Biochemist: A lone tyrosine sits on a helix in this arginine-rich site. The target is a Gp27 family phage protein from Klebsiella, possibly just one domain, and the binder is an antibody Fv.

Target: MARTSPIDRLPADIKNQLYKELINTNFTDYDHIYSWLIGKGFNISRSSIHRYSVKHKDEIIGLSYEDRIKKANLRLSALNIASQLYSGEAPNDIKNRAELILKWAFIQ

Starting design: VH: EVQLVESGGGLVQPGGSLRLSCAASGFTISDYQMHWVRQAPGKGLEWVAVVYTKYGVINYADSVKGRFTISADTSKNTAYLQMNSLRAEDTAVYYCSRTDRNYDGAMDYWGQGTLVTVSS VL: DIQMTQSPSSLSASVGDRVTITCRASQDIFDSLAWYQQKPGKAPKLLIYSVDTLQSGVPSRFSGSRSGTDFTLTISSLQPEDFATYYCQQSDWSKPVWTFGQGTKVEIK

Computed backbone of the complex, before any changes:
Amino acid sequence: MARTSPIDRLPADIKNQLYKELINTNFTDYDHIYSWLIGKGFNISRSSIHRYSVKHKDEIIGLSYEDRIKKANLRLSALNIASQLYSGEAPNDIKNRAELILKWAFIQ
Amino acid sequence: EVQLVESGGGLVQPGGSLRLSCAASGFTISDYQMHWVRQAPGKGLEWVAVVYTKYGVINYADSVKGRFTISADTSKNTAYLQMNSLRAEDTAVYYCSRTDRNYDGAMDYWGQGTLVTVSS
Amino acid sequence: DIQMTQSPSSLSASVGDRVTITCRASQDIFDSLAWYQQKPGKAPKLLIYSVDTLQSGVPSRFSGSRSGTDFTLTISSLQPEDFATYYCQQSDWSKPVWTFGQGTKVEIK
């Protein structure tokens, strides 16, 4: 079993944002993540962030992919509902109806 | 190439004040965590304080909180330790050191130290 | 607070001996463990950082290892220049605090 990392002890919201930053920078900007964590009061080295990201790369990418798939499935469900309720409208109009359904669902 | 030179040590009475300087060359101090570490005669090493000017980080050992103030002047590439309300137990050689962000907290370069003696 | 308990406090050894020094952390310190050598009248010198990474210019007879929260500095074949005091040091991931072990004096037998 590989060593544990201080990143596993981070608050969940901080760890989630770290994952997003790694993906957004394509695992290339550890100076930014280091600076951000120092600003939050965490004394975690740049090399520790790098070691963690290399070890967990597949997990980090997989979680981002799962979120995108869930979002896509919600959009397809809304499109199906809109196509049933507004049968006969042009495809772009039905798509716009689906967007309103999604917006309503997330606001609530 | 990297050098740290401490100065400002000397003899001072209890309750007195002293200001130590750590002049750095070969690197820009704002890019590093700058430390003071002290060693009482015949004793081990004790971490005293850190400043990381780039990120506004300052912290102190409990033994010196409220009495010592660490600072840095990036235009002079120099770190400082203002020591107030000095006690006999503050007698030590004071070292300046730095930590690189990639070294997991290790202090890769040290000065040769400056002696502070607190005695009546 | 994280404490570093270093053992032994001193040891006597002959040139050519294998020497081991142990440092125990009171909590998990992950990879934030360094070893220093200090000779009388001189500043400490970094030997090993990140548990087992040799600092540039340090002879390969020095090595570091860990088992749980126990960290070991090993000198595989002691040389005359290795008679010194050795310190371990940790840094806290959750706040900017540093702690040294009490030191181990290595003396010539």
């Amino acid at each position: 079993m590989a060593r544990t990392s201080p990143i596993d002890r981070l608050p969940a919201d901080i760890k989630n944002q770290l994952y997003k930053e790694l993906i957004n920078t394509n695992f290339t900007d550890y100076d930014h993540i280091y600076s951000w964590l120092i600003g939050k009061g965490f004394n975690i080295s740049r090399s520790s962030i790098h070691r963690y990201s290399v070890k967990h790369k597949d997990e980090i990418i997989g979680l981002s992919y799962e979120d995108r798939i869930k979002k896509a499935n919600l959009r397809l469900s809304a499109l199906n509902i809109a196509s049933q309720l507004y049968s006969g409208e042009a495809p772009n109009d039905i798509k716009n109806r689906a967007e309103l359904i999604l917006k309503w669902a997330f606001i609530q | 190439e990297v050098q740290l030179v401490e100065s400002g040590g000397g003899l001072v009475q209890p309750g007195g004040s002293l200001r130590l300087s750590c002049a750095a060359s070969g690197f820009t101090i704002s890019d590093y965590q700058m430390h003071w570490v002290r060693q009482a005669p015949g004793k081990g090493l004790e971490w005293v304080a850190v400043v990381y000017t780039k990120y506004g980080v300052i912290n102190y050992a409990d033994s010196v909180k409220g009495r010592f103030t660490i600072s840095a002047d990036t235009s002079k590439n120099t770190a400082y330790l203002q020591m107030n309300s000095l006690r006999a137990e503050d007698t030590a050689v004071y070292y300046c050191s730095r930590t690189d962000r990639n070294y997991d907290g290790a202090m890769d370069y040290w000065g040769q130290g400056t002696l502070v003696t607190v005695s009546s | 607070d994280i404490q570093m308990t270093q053992s032994p406090s001193s040891l006597s050894a002959s040139v050519g001996d294998r020497v081991t020094i142990t440092c125990r952390a009171s909590q998990d310190i992950f990879d934030s463990l360094a070893w220093y050598q200090q000779k009388p009248g001189k500043a400490p010198k970094l030997l090993i950082y990140s548990v087992d990474t040799l600092q540039s210019g340090v002879p390969s007879r020095f090595s570091g290892s860990r088992s749980g929260t126990d960290f070991t500095l090993t000198i595989s074949s002691l040389q005359p220049e290795d008679f010194a005091t050795y310190y371990c040091q940790q840094s806290d991931w959750s706040k900017p605090v540093w702690t040294f072990g009490q030191g181990t004096k290595v003396e010539i037998k």

Structural biologist: Structures and outcomes here are computed, not measured, so binding changes reflect how favorably each variant's modelled interface is rated. Numbering is sequential along each chain. H: and L: mark the antibody's heavy and light chains, and unprefixed residues, like that tyrosine, Tyr34, are the target's. Each step builds on, and is compared with, the best design so far.

Biochemist: Would it bind better or worse after H:Gln33→Asn + H:Arg101→Ile + H:Asp104→Thr?

Structural biologist: Worse, by prediction, with no reliable binding arrangement. H:Gln33 in CDR-H1 originally hydrogen-bonds to Asn43, while in CDR-H3, H:Arg101 forms a salt bridge with Asp31 and H:Asp104 with Arg51. Removing both charges may be the cost.

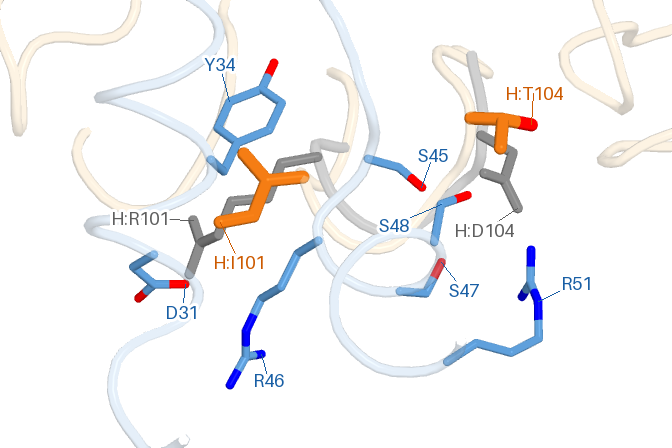
H:Arg101→Ile + H:Asp104→Thr near Asp31, Arg46 and Arg51, with old side chains gray, new ones orange and target residues blue. The close-ups each come from a single predicted structure, whose polar contacts are dashed; the text follows the consensus of the predictions, so the two can differ.

Biochemist: Judge L:Asp31→Gly: does binding drop?

Structural biologist: Yes, predicted binding drops sharply, and the placement becomes uncertain. This CDR-L1 aspartate pairs with Arg3 and Arg51. Glycine offers them no countercharge and may loosen the loop.

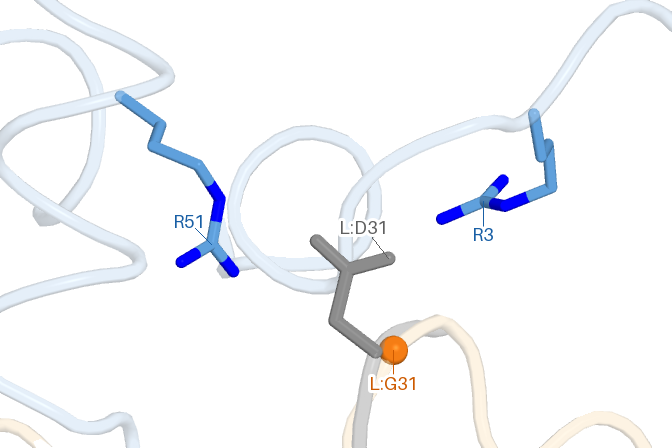
L:Asp31→Gly beside Arg3 and Arg51.

Biochemist: Is binding better after H:Tyr52→Asp + L:Asp92→Glu + L:Ser94→Val, or not?

Structural biologist: It's predicted to be far worse, with no trustworthy complex. H:Tyr52 in CDR-H2 rests against Tyr34 and hydrogen-bonds to it. In CDR-L3, the L:Asp92 backbone bonds to Asn43 and L:Ser94 grazes Gly41. Losing the aromatic ring is a plausible cause, though it isn't isolated.

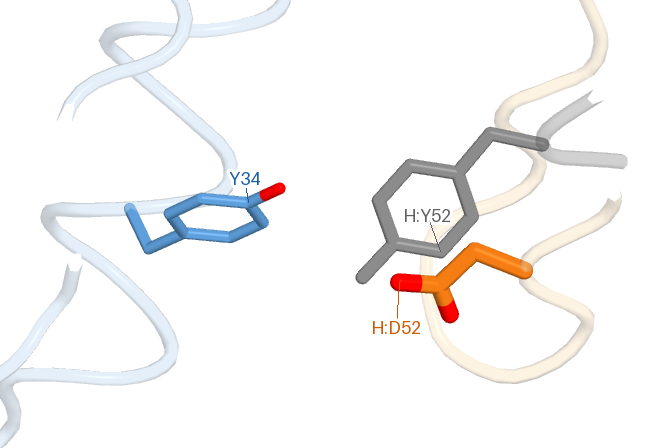
H:Tyr52→Asp beside Tyr34.

Biochemist: Better or worse after H:Tyr52→Ile + H:Asp104→Glu + L:Asp28→Glu + L:Phe30→Leu?

Structural biologist: Much worse, the prediction says, and the fit is unresolved. In CDR-L1, L:Asp28 binds Thr4 and Arg9, and L:Phe30 covers Thr4, Ser5, Pro6 and Arg9. The acids keep their charge but lengthen, and both rings go, so shape may be the problem.

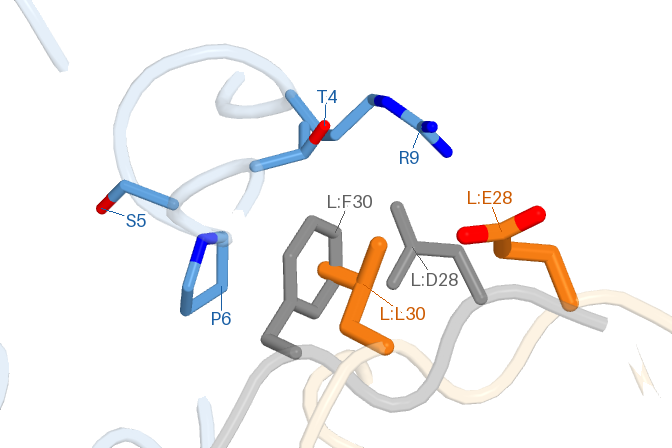
L:Phe30→Leu + L:Asp28→Glu near Thr4, Pro6 and Arg9.

Biochemist: Does binding fall with H:Arg101→Lys?

Structural biologist: No, predicted binding climbs, and lysine is carried forward. Like arginine, it pairs with Asp31, leans on Tyr34 and Arg46, and bonds backbone to backbone with Arg46, whose positive charge remains close. The unchanged contacts don't explain the gain.

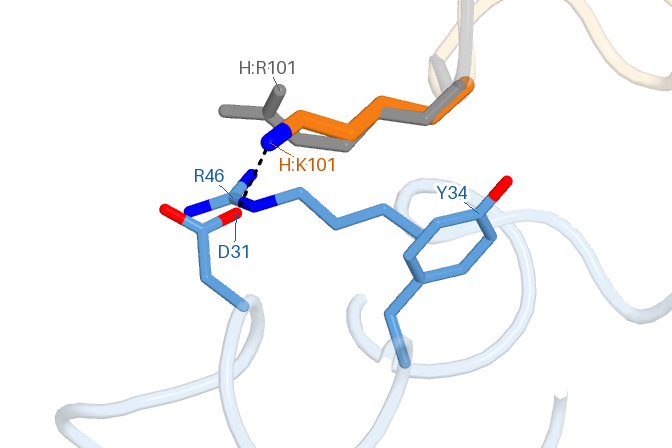
H:Arg101→Lys among Asp31, Tyr34 and Arg46.

Biochemist: Is H:Val57→Met + L:Asp31→Trp + L:Pro96→Asn an improvement, or not?

Structural biologist: No, it's predicted to be far worse and doesn't dock convincingly. H:Val57 only brushes Ile38, as L:Pro96 does Gly41 and Asn43. I suspect the bulky, neutral tryptophan replacing the acid between Arg3 and Arg51.

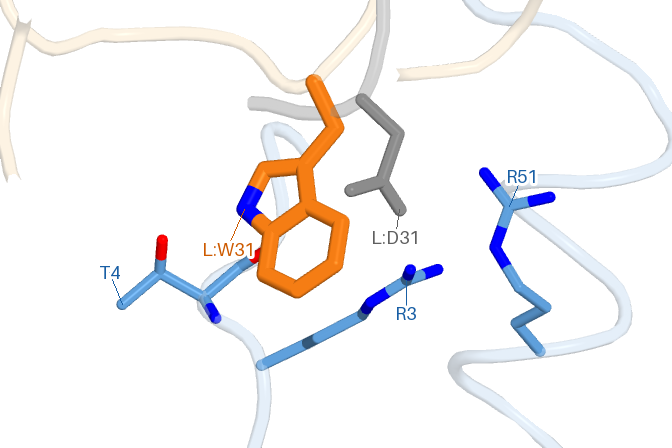
L:Asp31→Trp, overlaid on the earlier design's pose, near Arg3, Thr4 and Arg51.

Biochemist: Would L:Phe30→Thr + L:Asp31→Asn + L:Asp92→Gly bind better or worse?

Structural biologist: Far worse in the model, without a dependable orientation. Asparagine has aspartate's size but no charge for the arginines, threonine offers Pro6 less surface than a ring, and glycine may loosen the backbone facing Asn43. Any could contribute.

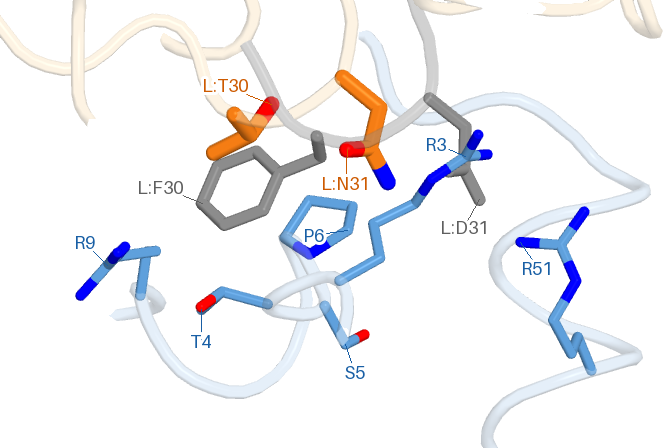
L:Phe30→Thr + L:Asp31→Asn near Arg3, Pro6, Arg9 and Arg51.

Biochemist: Judge H:Tyr55→Ile: does binding drop?

Structural biologist: No, predicted binding holds steady, so tyrosine stays for now. Isoleucine in this CDR-H2 position still sits against Ser35 and Ile38, but loses the Tyr34 contact and the Ser35 hydrogen bond. Neighbors may compensate: H:Tyr52 moves its hydrogen bond to Ser35, and H:Gln33 gains one to Tyr34.

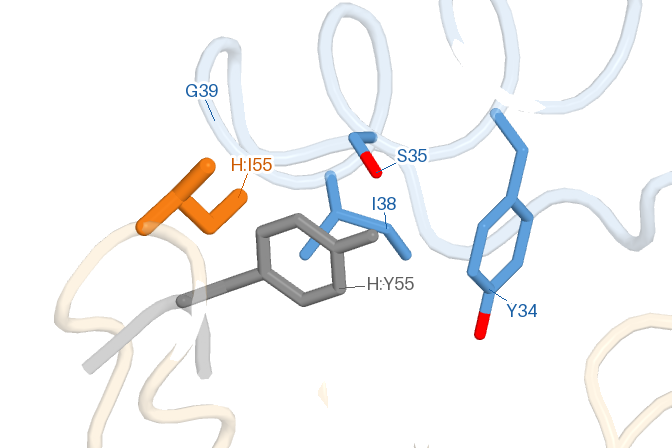
H:Tyr55→Ile beside Tyr34, Ser35 and Ile38.

Biochemist: Is binding better after H:Thr53→Pro + H:Tyr55→Ile + H:Asn102→Asp + L:Pro96→Phe, or not?

Structural biologist: Better, yes, as predicted, and all four are kept. In CDR-H3, H:Asp102 retains asparagine's backbone bond to Ser47, adding a salt bridge to Arg46 and a bond to the Ser47 backbone. In CDR-L3, L:Phe96 lies against Ile38, Gly41 and Asn43, where proline hardly made contact. H:Ile55 meets Ile38, and H:Pro53 has no steady partner. The new charge pair and hydrophobic cover probably help, but neither is tested alone.

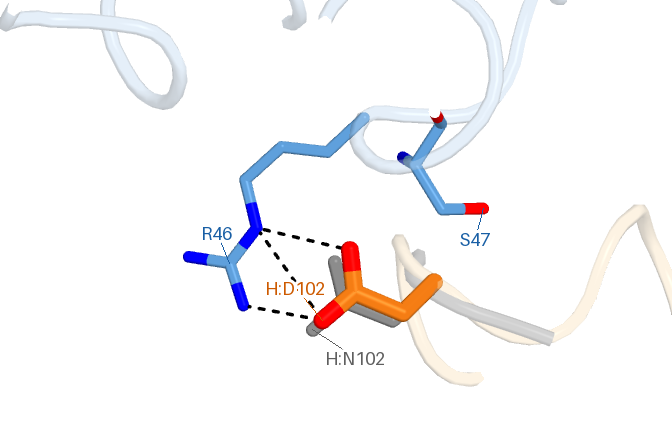
H:Asn102→Asp beside Arg46 and Ser47.

Biochemist: Better or worse after H:Tyr52→Asn + L:Phe30→Leu + L:Phe96→Ser + L:Trp98→Phe?

Structural biologist: Much worse, computationally, with no clear binding mode. The rings over Tyr34, Pro6 and Ile38 disappear together, which probably matters more than shrinking L:Trp98, at the fringe of Asn43.

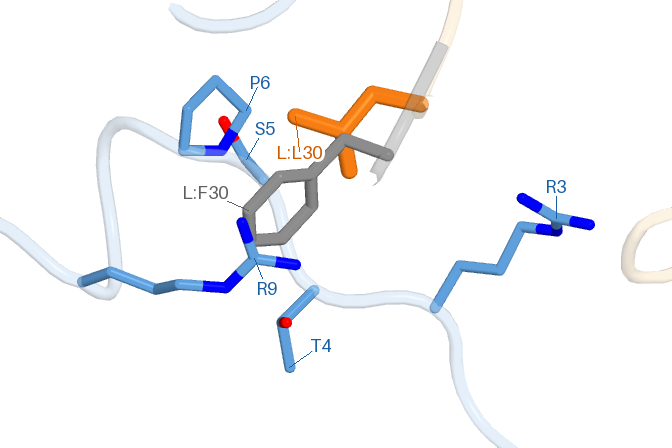
L:Phe30→Leu near Thr4, Ser5, Pro6 and Arg9.

Biochemist: Does binding drop with H:Pro53→Thr + H:Ile55→Tyr + H:Val57→Ile + H:Lys101→Arg?

Structural biologist: Yes, predicted binding drops. H:Tyr55 regains Tyr34 and Ser35, but H:Ile57 only skims Ile38, where valine now sits snugly, and H:Asp102 loses part of its hold on Ser47. Restoring arginine may also undo lysine's earlier gain.

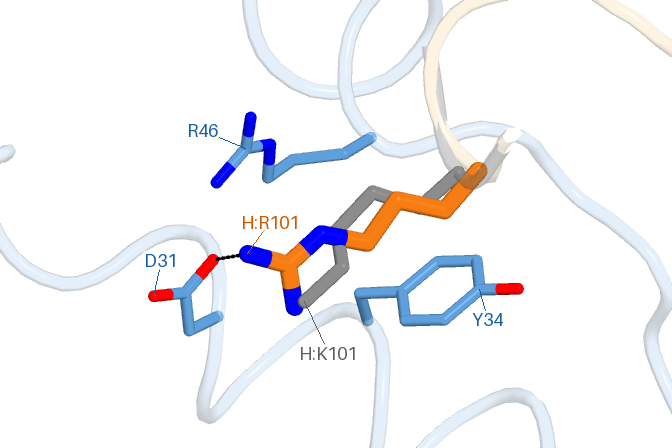
H:Lys101→Arg among Asp31, Tyr34 and Arg46.

Biochemist: Is H:Asp104→Pro better, or not?

Structural biologist: It's predicted to be far worse. Proline touches Ser45 but cannot make aspartate's hydrogen bond to it. H:Asp102 also loses packing on Arg46 and Ser47 and its bond to the Ser47 backbone, suggesting that proline distorts CDR-H3.

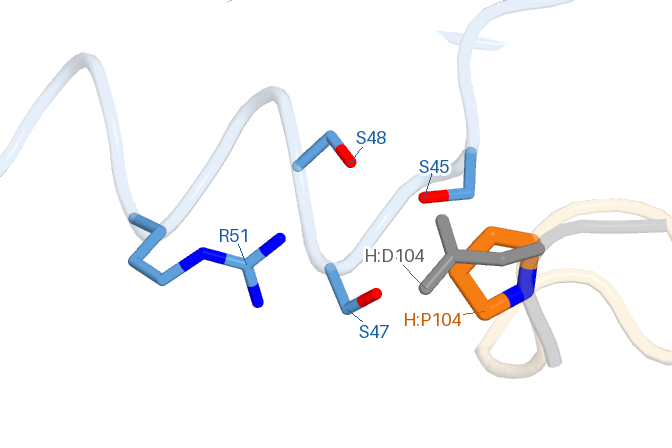
H:Asp104→Pro near Ser45, Ser47 and Ser48.

Biochemist: Would it bind better or worse after H:Tyr52→Phe + L:Asp28→Asn + L:Asp31→Glu + L:Ser94→Gly?

Structural biologist: Worse, the model suggests. H:Phe52 still covers the helix but has no hydroxyl for Ser35. L:Asn28 loses the bonds to Thr4 and Arg9, and position L:94 stays marginal. L:Glu31 loses the salt bridges to Arg3 and Arg51 despite its charge, so length may matter there too.

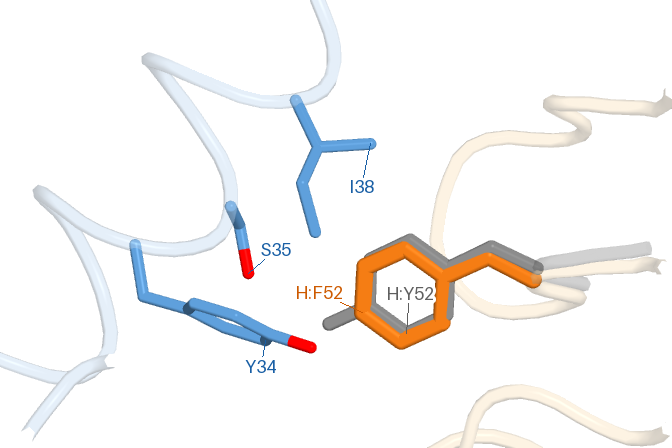
H:Tyr52→Phe beside Tyr34, Ser35 and Ile38.

Biochemist: Judge H:Tyr52→Trp + H:Ile55→Leu + H:Asp102→Asn + L:Phe96→Leu: does binding drop?

Structural biologist: Yes, steeply, in the prediction. H:Trp52 and H:Leu55 still contact the helix, but the hydrogen bond to Ser35 goes. H:Asn102 keeps only a hydrogen bond to Arg46, L:Leu96 no longer reaches Ile38, and H:Gln33 releases Asn43. These losses probably add up.

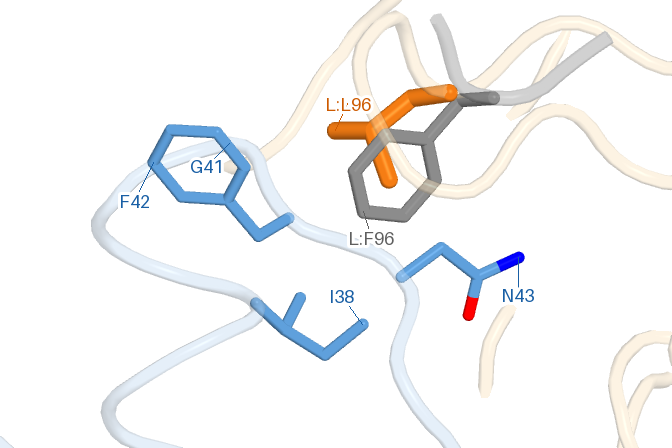
L:Phe96→Leu near Ile38, Gly41 and Asn43.

Biochemist: Is binding better after H:Gly56→Asn + L:Ser91→Ala + L:Asp92→Leu, or not?

Structural biologist: Yes, predicted binding improves, making this the best design so far. H:Asn56 in CDR-H2 has no steady partner. In CDR-L3, L:Ala91 comes just within reach of Asn43, and L:Leu92 grazes it as the aspartate did. These contacts don't account for the gain.

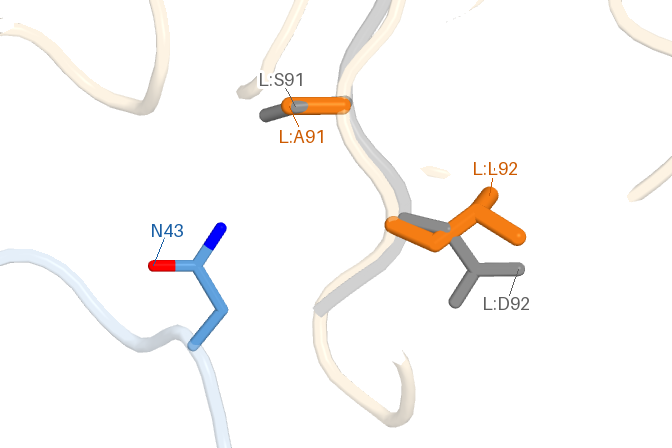
L:Asp92→Leu + L:Ser91→Ala beside Asn43.

Biochemist: Better or worse after H:Tyr52→Trp + H:Ile55→Gln + H:Asp102→Leu + L:Lys95→Trp?

Structural biologist: Far worse, by prediction, and the complex is uncertain. Leucine cannot pair with Arg46, glutamine puts a polar group by Ile38, and the tryptophans add bulk, at the helix and where L:Lys95 skirts Gly41 and Asn43. The effects can't be separated.

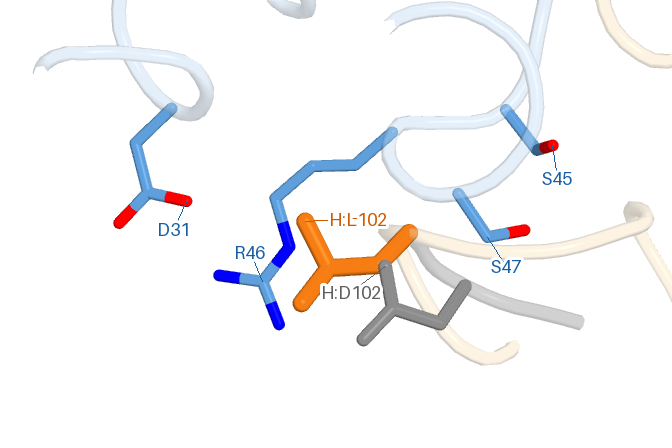
H:Asp102→Leu, overlaid on the earlier design's pose, near Arg46 and Ser47.

Biochemist: Does L:Asp28→Gln lower binding?

Structural biologist: No, predicted binding is about the same, and aspartate stays. Glutamine gives up the Arg9 salt bridge and finds no steady contact, so that pairing looks dispensable, perhaps because water competes for it.

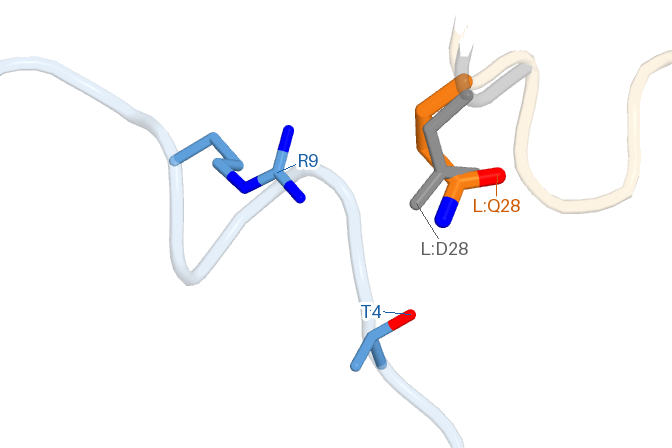
L:Asp28→Gln near Thr4 and Arg9.

Biochemist: Is H:Tyr52→Leu + L:Asp28→Glu + L:Ser50→Trp + L:Phe96→Leu better, or not?

Structural biologist: It's predicted to be much worse, with no settled placement. Both rings beside Ile38 go, and tryptophan may crowd Arg3, which L:Ser50 in CDR-L2 only brushes. Those seem likelier causes than lengthening the acid at Arg9.

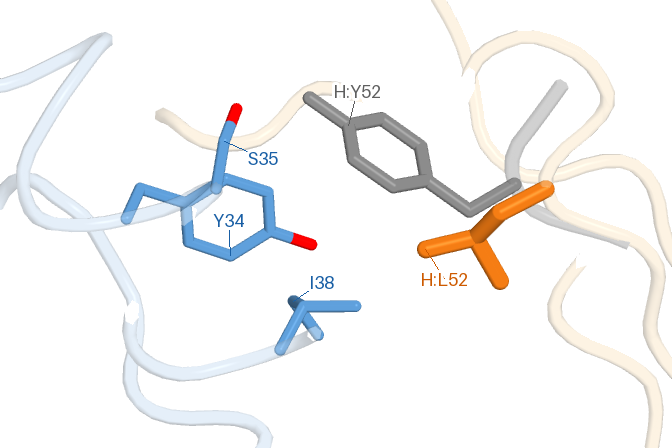
H:Tyr52→Leu beside Tyr34, Ser35 and Ile38.

Biochemist: Which design is best overall?

Structural biologist: The one carrying H:Thr53→Pro + H:Tyr55→Ile + H:Gly56→Asn + H:Arg101→Lys + H:Asn102→Asp + L:Ser91→Ala + L:Asp92→Leu + L:Pro96→Phe. Its modelled interface is confident, and its predicted binding is far better than the starting design's.

Final design: VH: EVQLVESGGGLVQPGGSLRLSCAASGFTISDYQMHWVRQAPGKGLEWVAVVYPKINVINYADSVKGRFTISADTSKNTAYLQMNSLRAEDTAVYYCSRTDKDYDGAMDYWGQGTLVTVSS VL: DIQMTQSPSSLSASVGDRVTITCRASQDIFDSLAWYQQKPGKAPKLLIYSVDTLQSGVPSRFSGSRSGTDFTLTISSLQPEDFATYYCQQALWSKFVWTFGQGTKVEIK

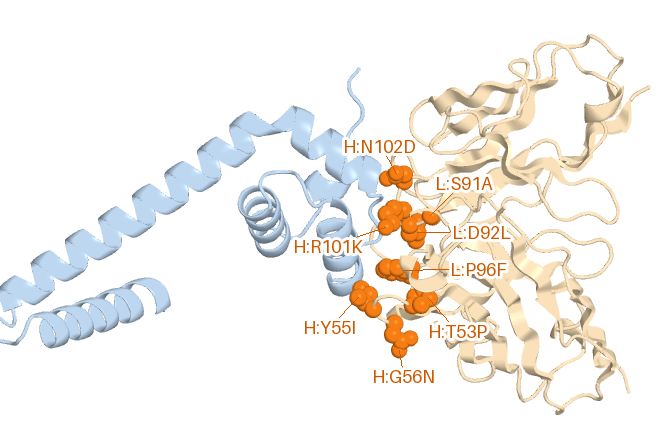
The whole final complex, with the target pale blue, the binder pale orange and side chains that differ from the start as orange spheres.

Biochemist: So what does this target want?

Structural biologist: The predictions favor short acids at its arginines and serines: L:Asp31 for Arg3 and Arg51, H:Asp102 for Arg46 and Ser47, and H:Asp104 for Ser45 and Ser48. Facing the target's Asp31, they prefer lysine to arginine at H:101.

They also favor rings: H:Tyr52 on Tyr34 with its hydroxyl at Ser35, L:Phe30 over Pro6, and L:Phe96 joining H:Ile55 and H:Val57 around Ile38. Those rings are only ever swapped alongside other residues, so their individual worth is inferred. L:Trp93, never varied, covers Pro6, Arg9, Phe42 and Ile44, while H:Gln33 hydrogen-bonds to Tyr34 and Asn43.

Positions L:28 and H:55 tolerate some change. The predictions argue against removing the acid at L:31, putting proline at H:104, or trading the interface rings for smaller side chains.